Nanobody mutations against a colicin immunity protein

A glutamine projects from a helix of the target, a colicin immunity protein from Pseudomonadota, where the starting nanobody meets it with both CDR1 and CDR3. Leucines and acidic residues share that helix, and a methionine sits in the loop beyond it.

Target sequence: MKNLDKNFLTETLQLVLDAIELHKNKMPAPLSIDVLNLVRKELEEMIKVMDPQIYTPSYPRFIIDWPDDTGLIEKLVDVDYYYKKIKNTK

Starting nanobody: EVQLVESGGGVVQPGGSLRLSCAASGFTISYYNMYWYRQAAGIERELIATINYIGGTPYVDSVKGRFTISRDNSENTMYLQMNSLRAEDTGLYYCARVMVYDGGNLYWGQGTLVTVSS

This is the structural model for those sequences.
């Protein structure tokens, strides 16, 4: 529970970095390189802060309508959902 | 500690086959996208095949239909089956993984040599 959210974000960051590697090599990869670079930076900040009142990601609107044959987009949706549920208000 | 050890390289004639192995330790191979790269003399390493964490296996055009990537999760090992080998396939073959905490850099093993010659 306490470390699950960071592990989940780190696993998702792993997949984003993998997608960037595929794009660099002109292999089929989810999203565009520009969206992936945004998501990478946002995941790094989310992992650092772990508080949705301090930092809220903007990437969710940029991943709508993309095909999801690798499952990365589903994970990014889940990451946004669970991140917003973090309770650090006190 | 993450380790990747490639094996199975050798000398074969054109049209022949080889099966390469990539034994992983220090992590569970099925949780990660895994890659095969190759490097011919005087050329930069090129990605040739990928197995993603959900089992999809994209290839570059030059190896499609001839090479097959797979993994055995119980042995924590990835394979590259290479058929219909050509002289142009000669090179060092590496398995690799992207490392999150190393700025997204690749980690790879020492390589296994494949020589295709008459």
């Amino acid at each position: 529970m306490k470390n699950l959210d960071k592990n989940f974000l780190t696993e998702t960051l792993q997949l984003v970095l993998d997608a960037i590697e595929l794009h660099k090599n002109k292999m089929p990869a989810p999203l565009s390189i520009d969206v992936l670079n945004l998501v990478r930076k946002e995941l790094e900040e989310m992992i650092k802060v772990m508080d949705p009142q301090i930092y809220t990601p903007s990437y969710p609107r940029f991943i709508i309508d993309w095909p999801d044959d690798t499952g990365l987009i589903e994970k990014l949706v889940d990451v946004d959902y669970y991140y917003k549920k973090i309770k650090n208000t006190k | 500690e993450v380790q990747l050890v490639e094996s199975g390289g050798g000398v074969v004639q054109p049209g022949g086959s080889l099966r390469l192995s990539c034994a992983a330790s220090g992590f569970t191979i099925s949780y990660y996208n895994m890659y095969w790269y190759r490097q011919a003399a005087g050329i930069e390493r090129e990605l040739i095949a990928t197995i993603n964490y959900i089992g999809g296996t994209p290839y570059v055009d030059s190896v499609k239909g001839r090479f097959t990537i797979s993994r055995d999760n119980s042995e924590n090992t990835m394979y590259l089956q290479m058929n219909s080998l050509r002289a142009e396939d000669t090179g060092l073959y590496y398995c690799a993984r992207v490392m999150v905490y190393d700025g997204g850099n690749l980690y790879w093993g020492q390589g296994t040599l494949v020589t295709v010659s008459s």

Nothing here is measured in a lab: the structures are predicted, and each effect is judged by computation from the modelled interface. Residues are numbered sequentially along each chain, without an antibody numbering scheme. All mutations are in the nanobody, and each candidate is compared with the parent sequence, meaning the best design up to that point.

What does V100L, in CDR3, do to the design? Predicted affinity is lower. The valine rests against target L13, Q14 and L17, whereas the leucine candidate cannot be placed on the target with confidence. Both side chains are hydrophobic, so the likely difficulty is shape, with leucine reaching too far for this patch of helix.

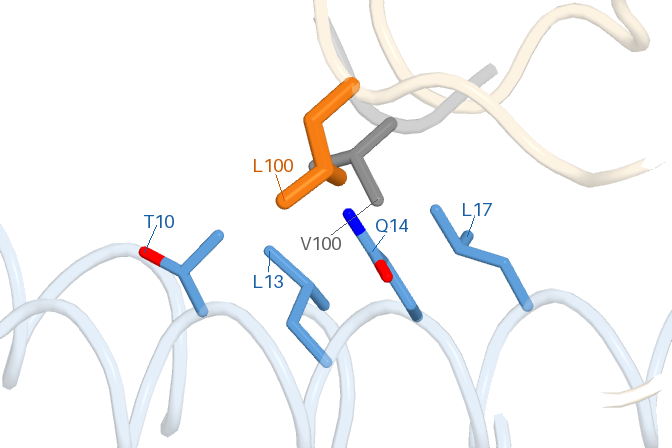
V100L beside target T10, L13, Q14 and L17, with the old side chain in gray, the new one in orange and target residues in blue. These views use one predicted model apiece and draw its polar contacts as dashes; the text counts only contacts that most of the models share.

How does the CDR1 mutation Y35K fare? It gives much lower predicted affinity. In the parent sequence, the tyrosine donates a hydrogen bond to target D18 and lies against E21 and L22. Lysine might seem a match for those acids, yet no reliable complex emerges, suggesting that a flexible charged chain cannot replace the ring and its hydroxyl.

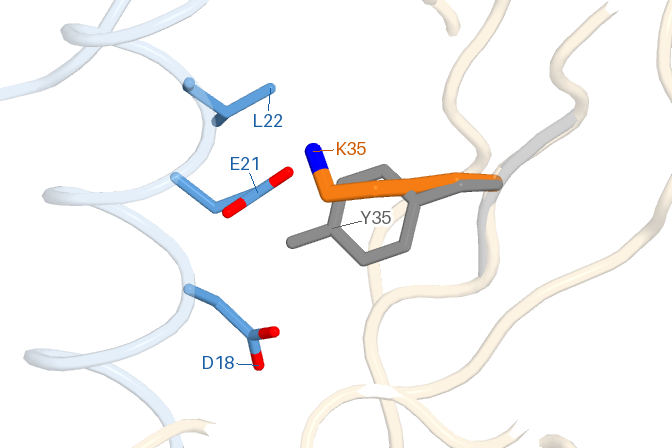
Y35K overlaid on the parent's pose, with target D18, E21 and L22.

What happens when Y32N in CDR1 is combined with L106F in CDR3? Predicted affinity is far lower. Before the change, binder Y32 contacts target Q14 and binder L106 contacts target E21; afterwards, the nanobody's placement is uncertain. One mutation removes a ring and the other adds one, and this candidate alone cannot separate their effects.

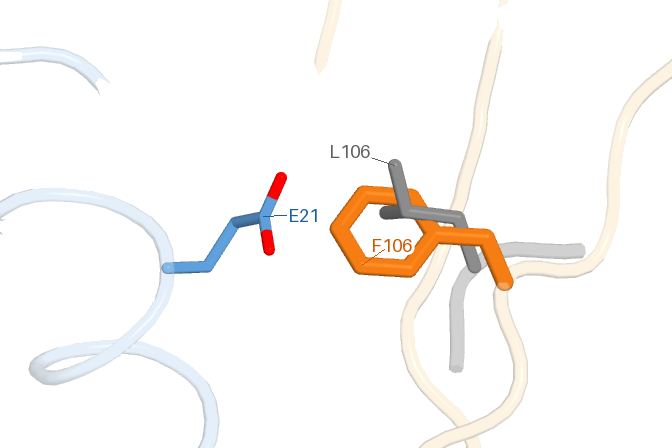
L106F overlaid on the parent's pose, next to target E21.

And what of Y32N by itself? Predicted affinity is about the same, so the parent sequence stays. Asparagine only grazes target Q14, while binder Y53 gains a hydrogen bond to the backbone of target G71. The ring at position 32 appears dispensable, which points to L106F, alone or in combination, as the source of the previous loss.

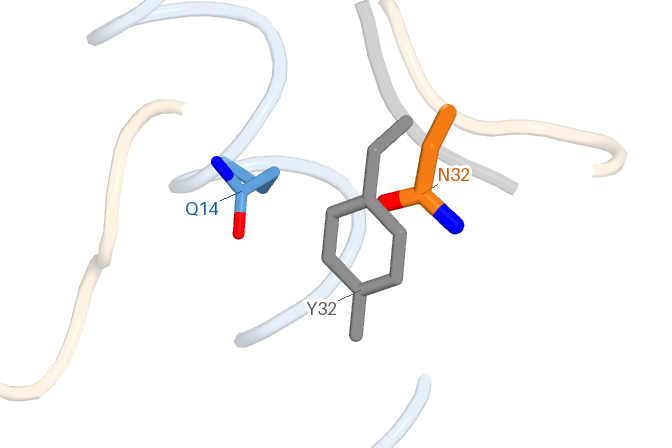
Y32N next to target Q14.

What is the effect of Y59L in CDR2? Predicted affinity hardly moves, and the mutation is not kept. Tyrosine and leucine both make only glancing contact with target M27, as befits a peripheral position. Elsewhere, the backbone hydrogen bond from binder G103 to target R40 disappears at no evident cost.

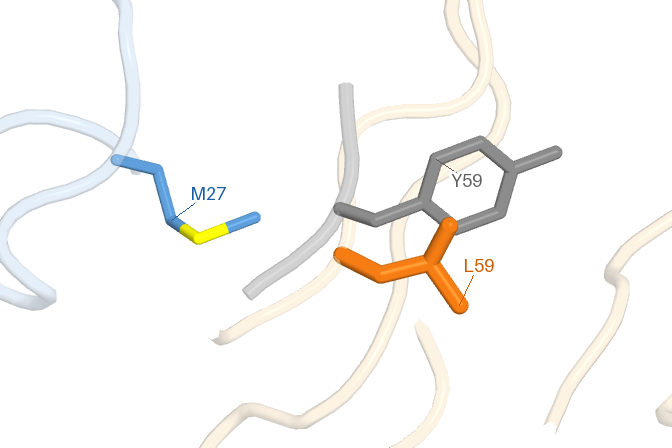
Y59L alongside target M27.

Where does the CDR3 mutation Y101E leave the design? Predicted affinity is higher, and this candidate becomes the parent sequence. The tyrosine leans on target T10, whereas glutamate has no lasting target contact and neighbouring binder V100 now reaches T10. Removing the ring may let the loop settle better against the helix, though the contacts show no direct role for the new charge.

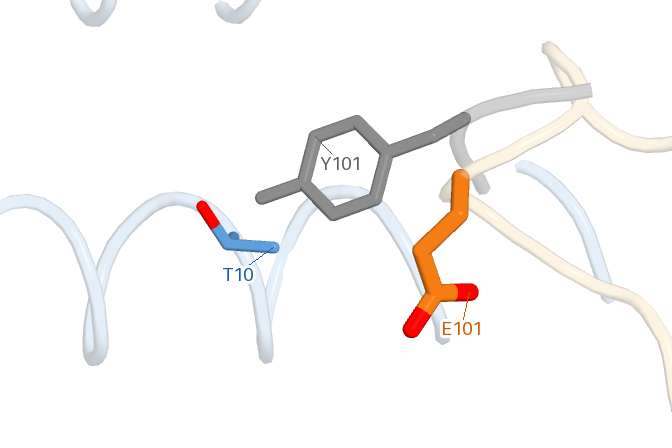
Y101E near target T10.

What follows from M99T, in the same loop? This candidate has lower predicted affinity. The methionine merely brushes target Q14, yet with threonine there is no dependable model of the complex. So faint a contact does not explain the loss; an effect on the shape of CDR3 is one possibility.

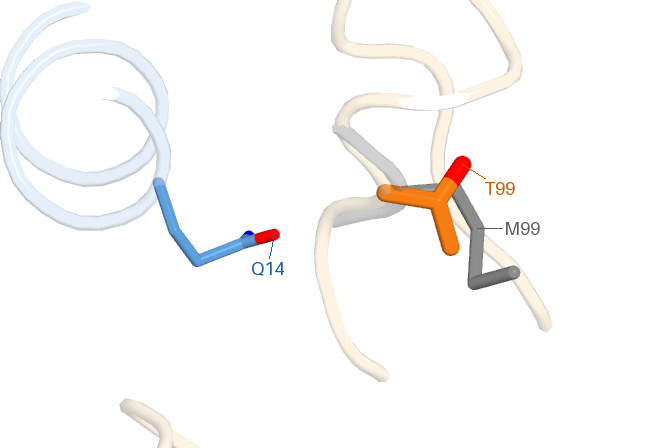
M99T beside target Q14.

How does P58Y, in CDR2, compare? Predicted affinity is essentially unchanged, and proline stays. Proline sits against target M27, while tyrosine skims M27, D69 and T70 without settling on any of them. The larger side chain seems to exchange close contact for loose, scattered contact.

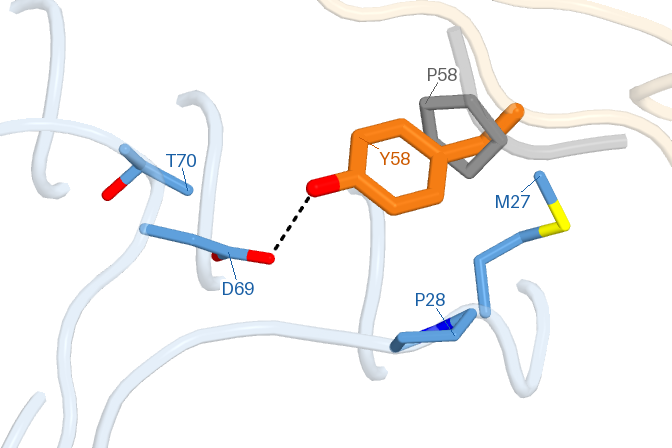
P58Y among target M27, P28, D69 and T70.

What comes of G104W in CDR3? The result is much lower predicted affinity. Glycine lies just within reach of target L17, and the tryptophan candidate has no trustworthy placement. There may be too little room for an indole ring, or the loop may need a backbone conformation that glycine adopts easily.

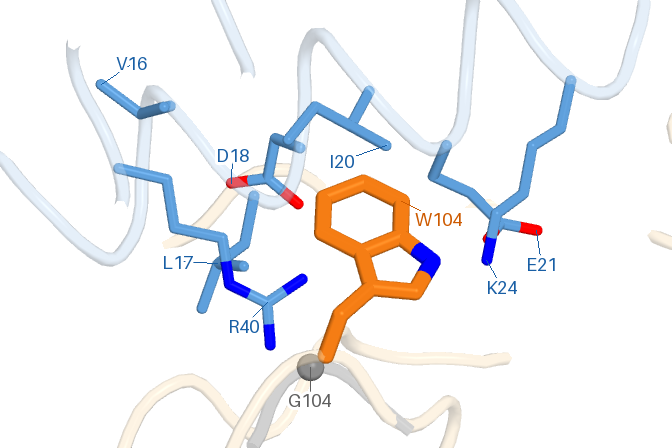
G104W overlaid on the parent's pose, with target residues including L17, I20, E21 and R40.

How does the design respond to V100D in CDR3? Predicted affinity is far lower. In the parent sequence, valine covers target T10, L13, Q14 and L17, and its backbone hydrogen-bonds to Q14. Aspartate yields no convincing complex, probably because burying a carboxylate against leucines strips away its water without supplying a countercharge.

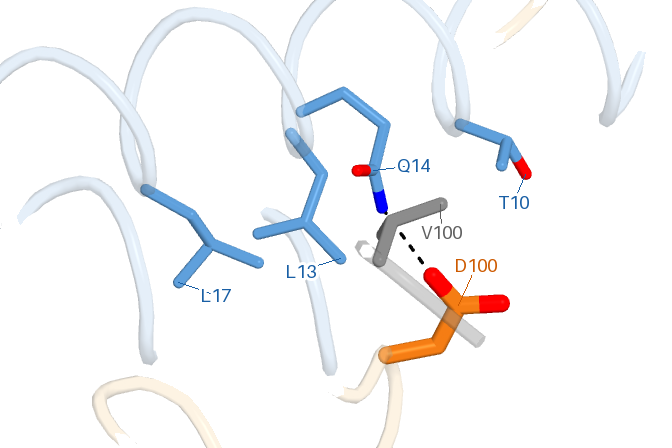
V100D with target T10, L13, Q14 and L17.

What does N33R do in CDR1? It gives higher predicted affinity and joins Y101E in the parent sequence. Asparagine contacts target D18, and arginine keeps that contact while extending to L22, although binder I54 loses touch with target T70. A longer polar side chain may suit this partly acidic, partly hydrophobic surface. No salt bridge is modelled, so the gain cannot simply be assigned to charge.

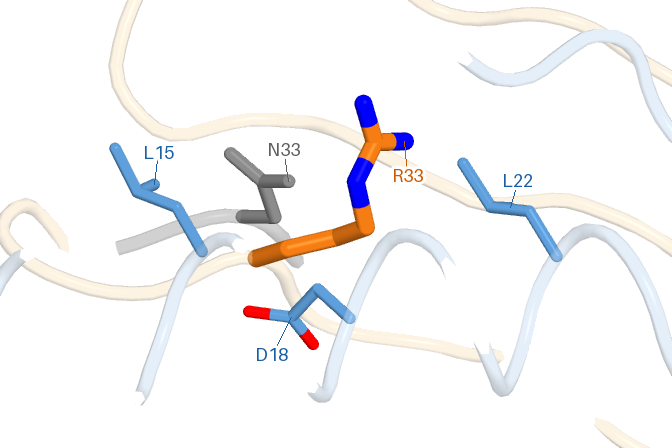
N33R beside target L15, D18 and L22.

What about Y35Q, also in CDR1? Predicted affinity comes out much lower. The tyrosine hydrogen-bonds to target D18 and rests on E21, and with glutamine the binding arrangement becomes uncertain. An amide can form hydrogen bonds too, but it presumably lacks the reach and broad, rigid face that tyrosine brings.

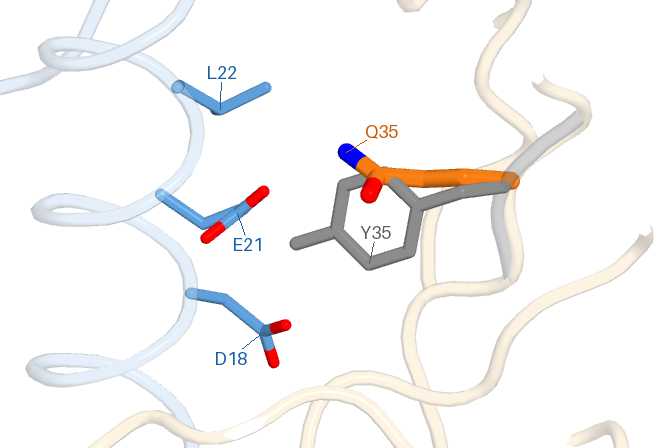
Y35Q overlaid on the parent's pose, with target D18, E21 and L22.

How do V98T and V100I fare together in CDR3? The pair has lower predicted affinity. Threonine keeps the backbone hydrogen bond to target Q14 and the packing against L17 and E21, and adds hydrogen bonds to Q14 and D18. Isoleucine still touches target T10, L13 and L17 but no longer Q14. Either mutation could be responsible, and added hydrogen bonds need not pay off, since polar groups give up bonds to water to make them.

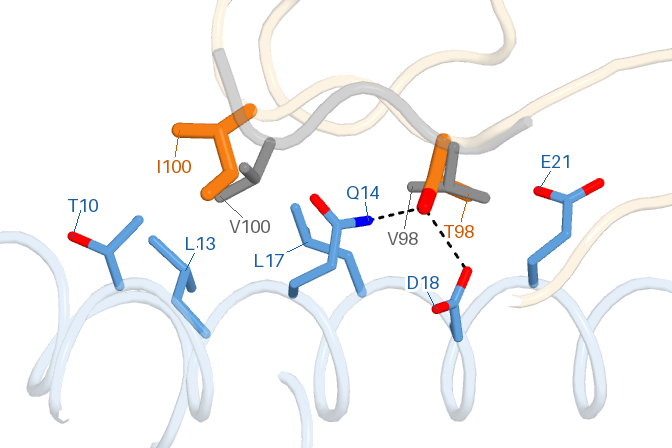
V98T and V100I with target T10, L13, Q14, L17, D18 and E21.

What happens with I54R and P58Q together in CDR2? Predicted affinity is higher, and both pass into the parent sequence. Where isoleucine has no stable contact, arginine lies against target T70 and forms a salt bridge with E74. Glutamine preserves proline's contact with target M27 and adds a hydrogen bond to the backbone of P28, while binder L47 regains contact with M27. Both new side chains find plausible partners, so neither can take the credit alone.

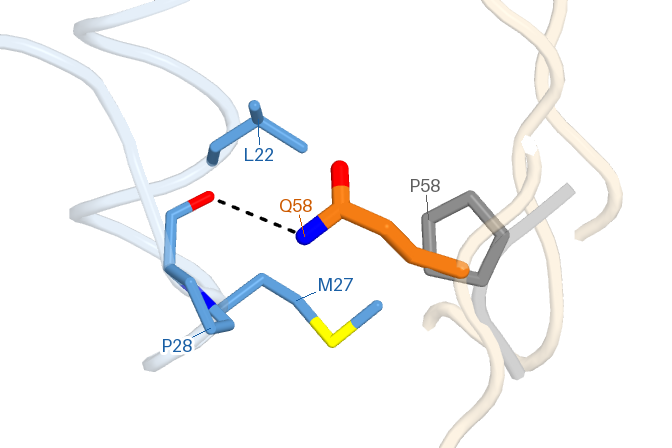
P58Q near target L22, M27 and P28.

What is the outcome of R33I in CDR1 with G56A in CDR2? Predicted affinity is lower. Isoleucine retains the contact with target D18 but loses L22, while binder Q58 picks up contact with target P28. Position 56 has no persistent target contact as glycine or alanine. A hydrophobic side chain beside an acid could be unfavorable, or alanine could strain CDR2, and the pair leaves this open.

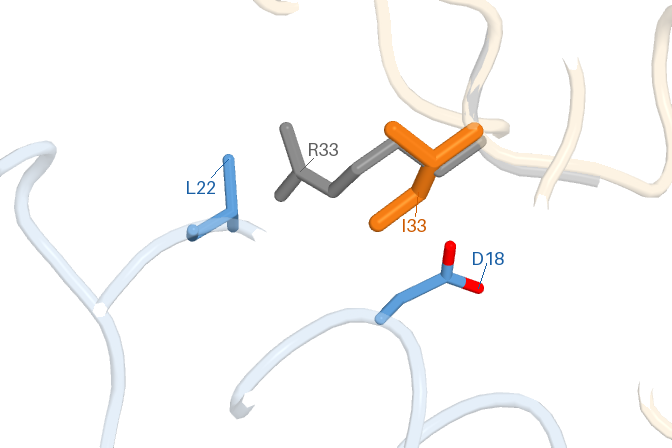
R33I beside target D18 and L22.

How does Y35R, in CDR1, compare with the parent sequence? Its predicted affinity is far lower. Tyrosine supplies a hydrogen bond to target D18 and packing against E21, and the arginine candidate finds no well-defined position on the target. Taken with lysine and glutamine, this suggests that the site depends on tyrosine's shape, which neither positive charge nor polarity replaces.

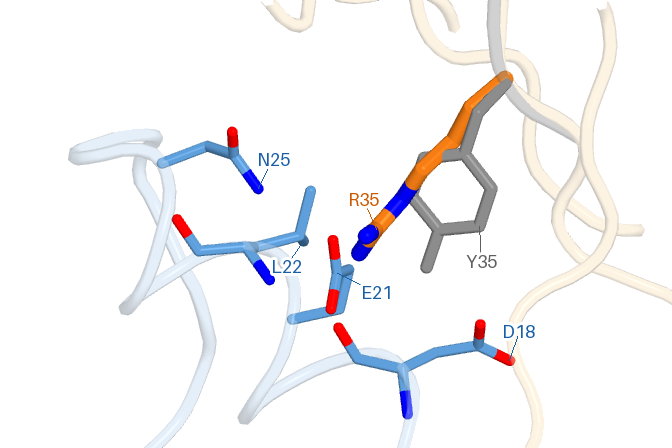
Y35R overlaid on the parent's pose, with target D18, E21, L22 and N25.

What does the CDR3 mutation V98Q bring? It leaves predicted affinity lower. Glutamine holds the backbone hydrogen bond to target Q14, still touches L17 and adds a hydrogen bond to the L17 backbone, but valine's packing against D18 and E21 is gone. A compact nonpolar fit appears to be worth more here than another polar bond.

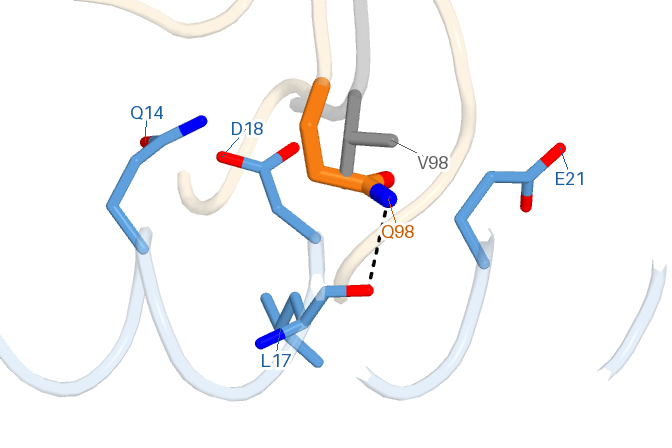
V98Q with target Q14, L17, D18 and E21.

What is the effect of R33Q in CDR1? Predicted affinity stays about level, and arginine is retained. Glutamine touches target D18 without reaching L22, so neither that contact nor the positive charge seems essential. What arginine and glutamine share is a polar end on a longer chain than asparagine's.

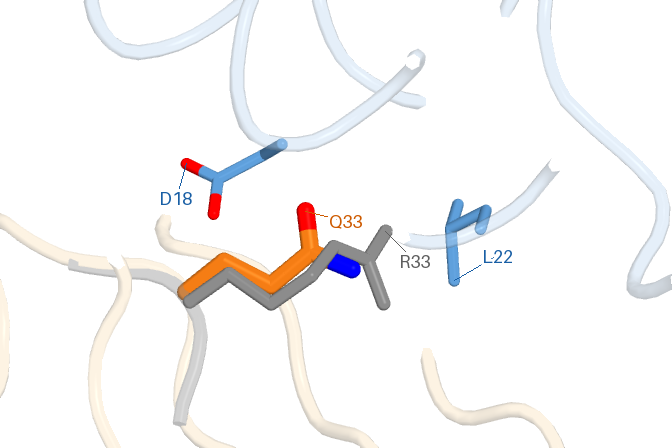
R33Q next to target D18 and L22.

The best design overall carries N33R, I54R, P58Q and Y101E. Its predicted affinity is much higher than that of the starting nanobody, and its interface is modelled with confidence.

Final nanobody: EVQLVESGGGVVQPGGSLRLSCAASGFTISYYRMYWYRQAAGIERELIATINYRGGTQYVDSVKGRFTISRDNSENTMYLQMNSLRAEDTGLYYCARVMVEDGGNLYWGQGTLVTVSS

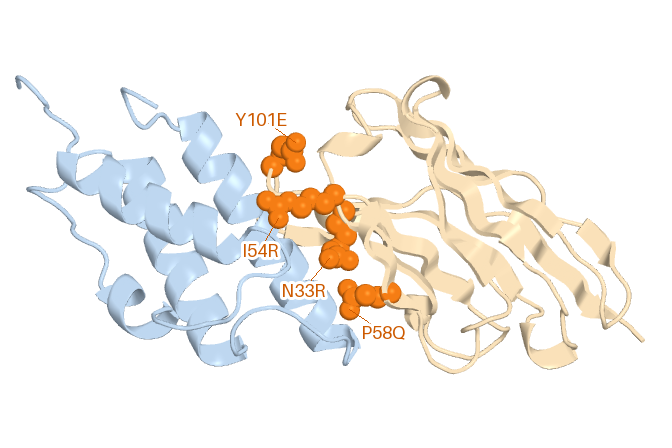
The whole final complex, with the target in pale blue, the nanobody in pale orange and the side chains that differ from the start as orange spheres.

Against this target, the predictions favor a binder that fits closely along the helix bearing Q14, L17, D18 and E21. Tyrosine at binder position 35 is central, bonding to target D18 and lying against E21. Small, branched, nonpolar valines suit positions 98 and 100, which together cover the helix from target T10 to E21. Binder Y37 and L106 also meet target E21, and the backbone of binder G103 bonds to target R40, though none of these positions is mutated on its own.

Around that core, the predictions favor polar side chains on the binder: arginine or glutamine at 33 beside target D18, glutamate over tyrosine at 101, and the pairing of R54 and Q58, which reach target E74 and the P28 backbone respectively. Binder positions 32 and 59 tolerate the substitutions tried. The changes to avoid are replacing Y35 with a flexible polar or charged residue, putting longer or polar side chains in place of V98 or V100, adding a bulky ring at G104, and exchanging M99 for threonine. Along the central helix, predicted affinity appears to depend more on preserving shape than on adding charges or hydrogen bonds.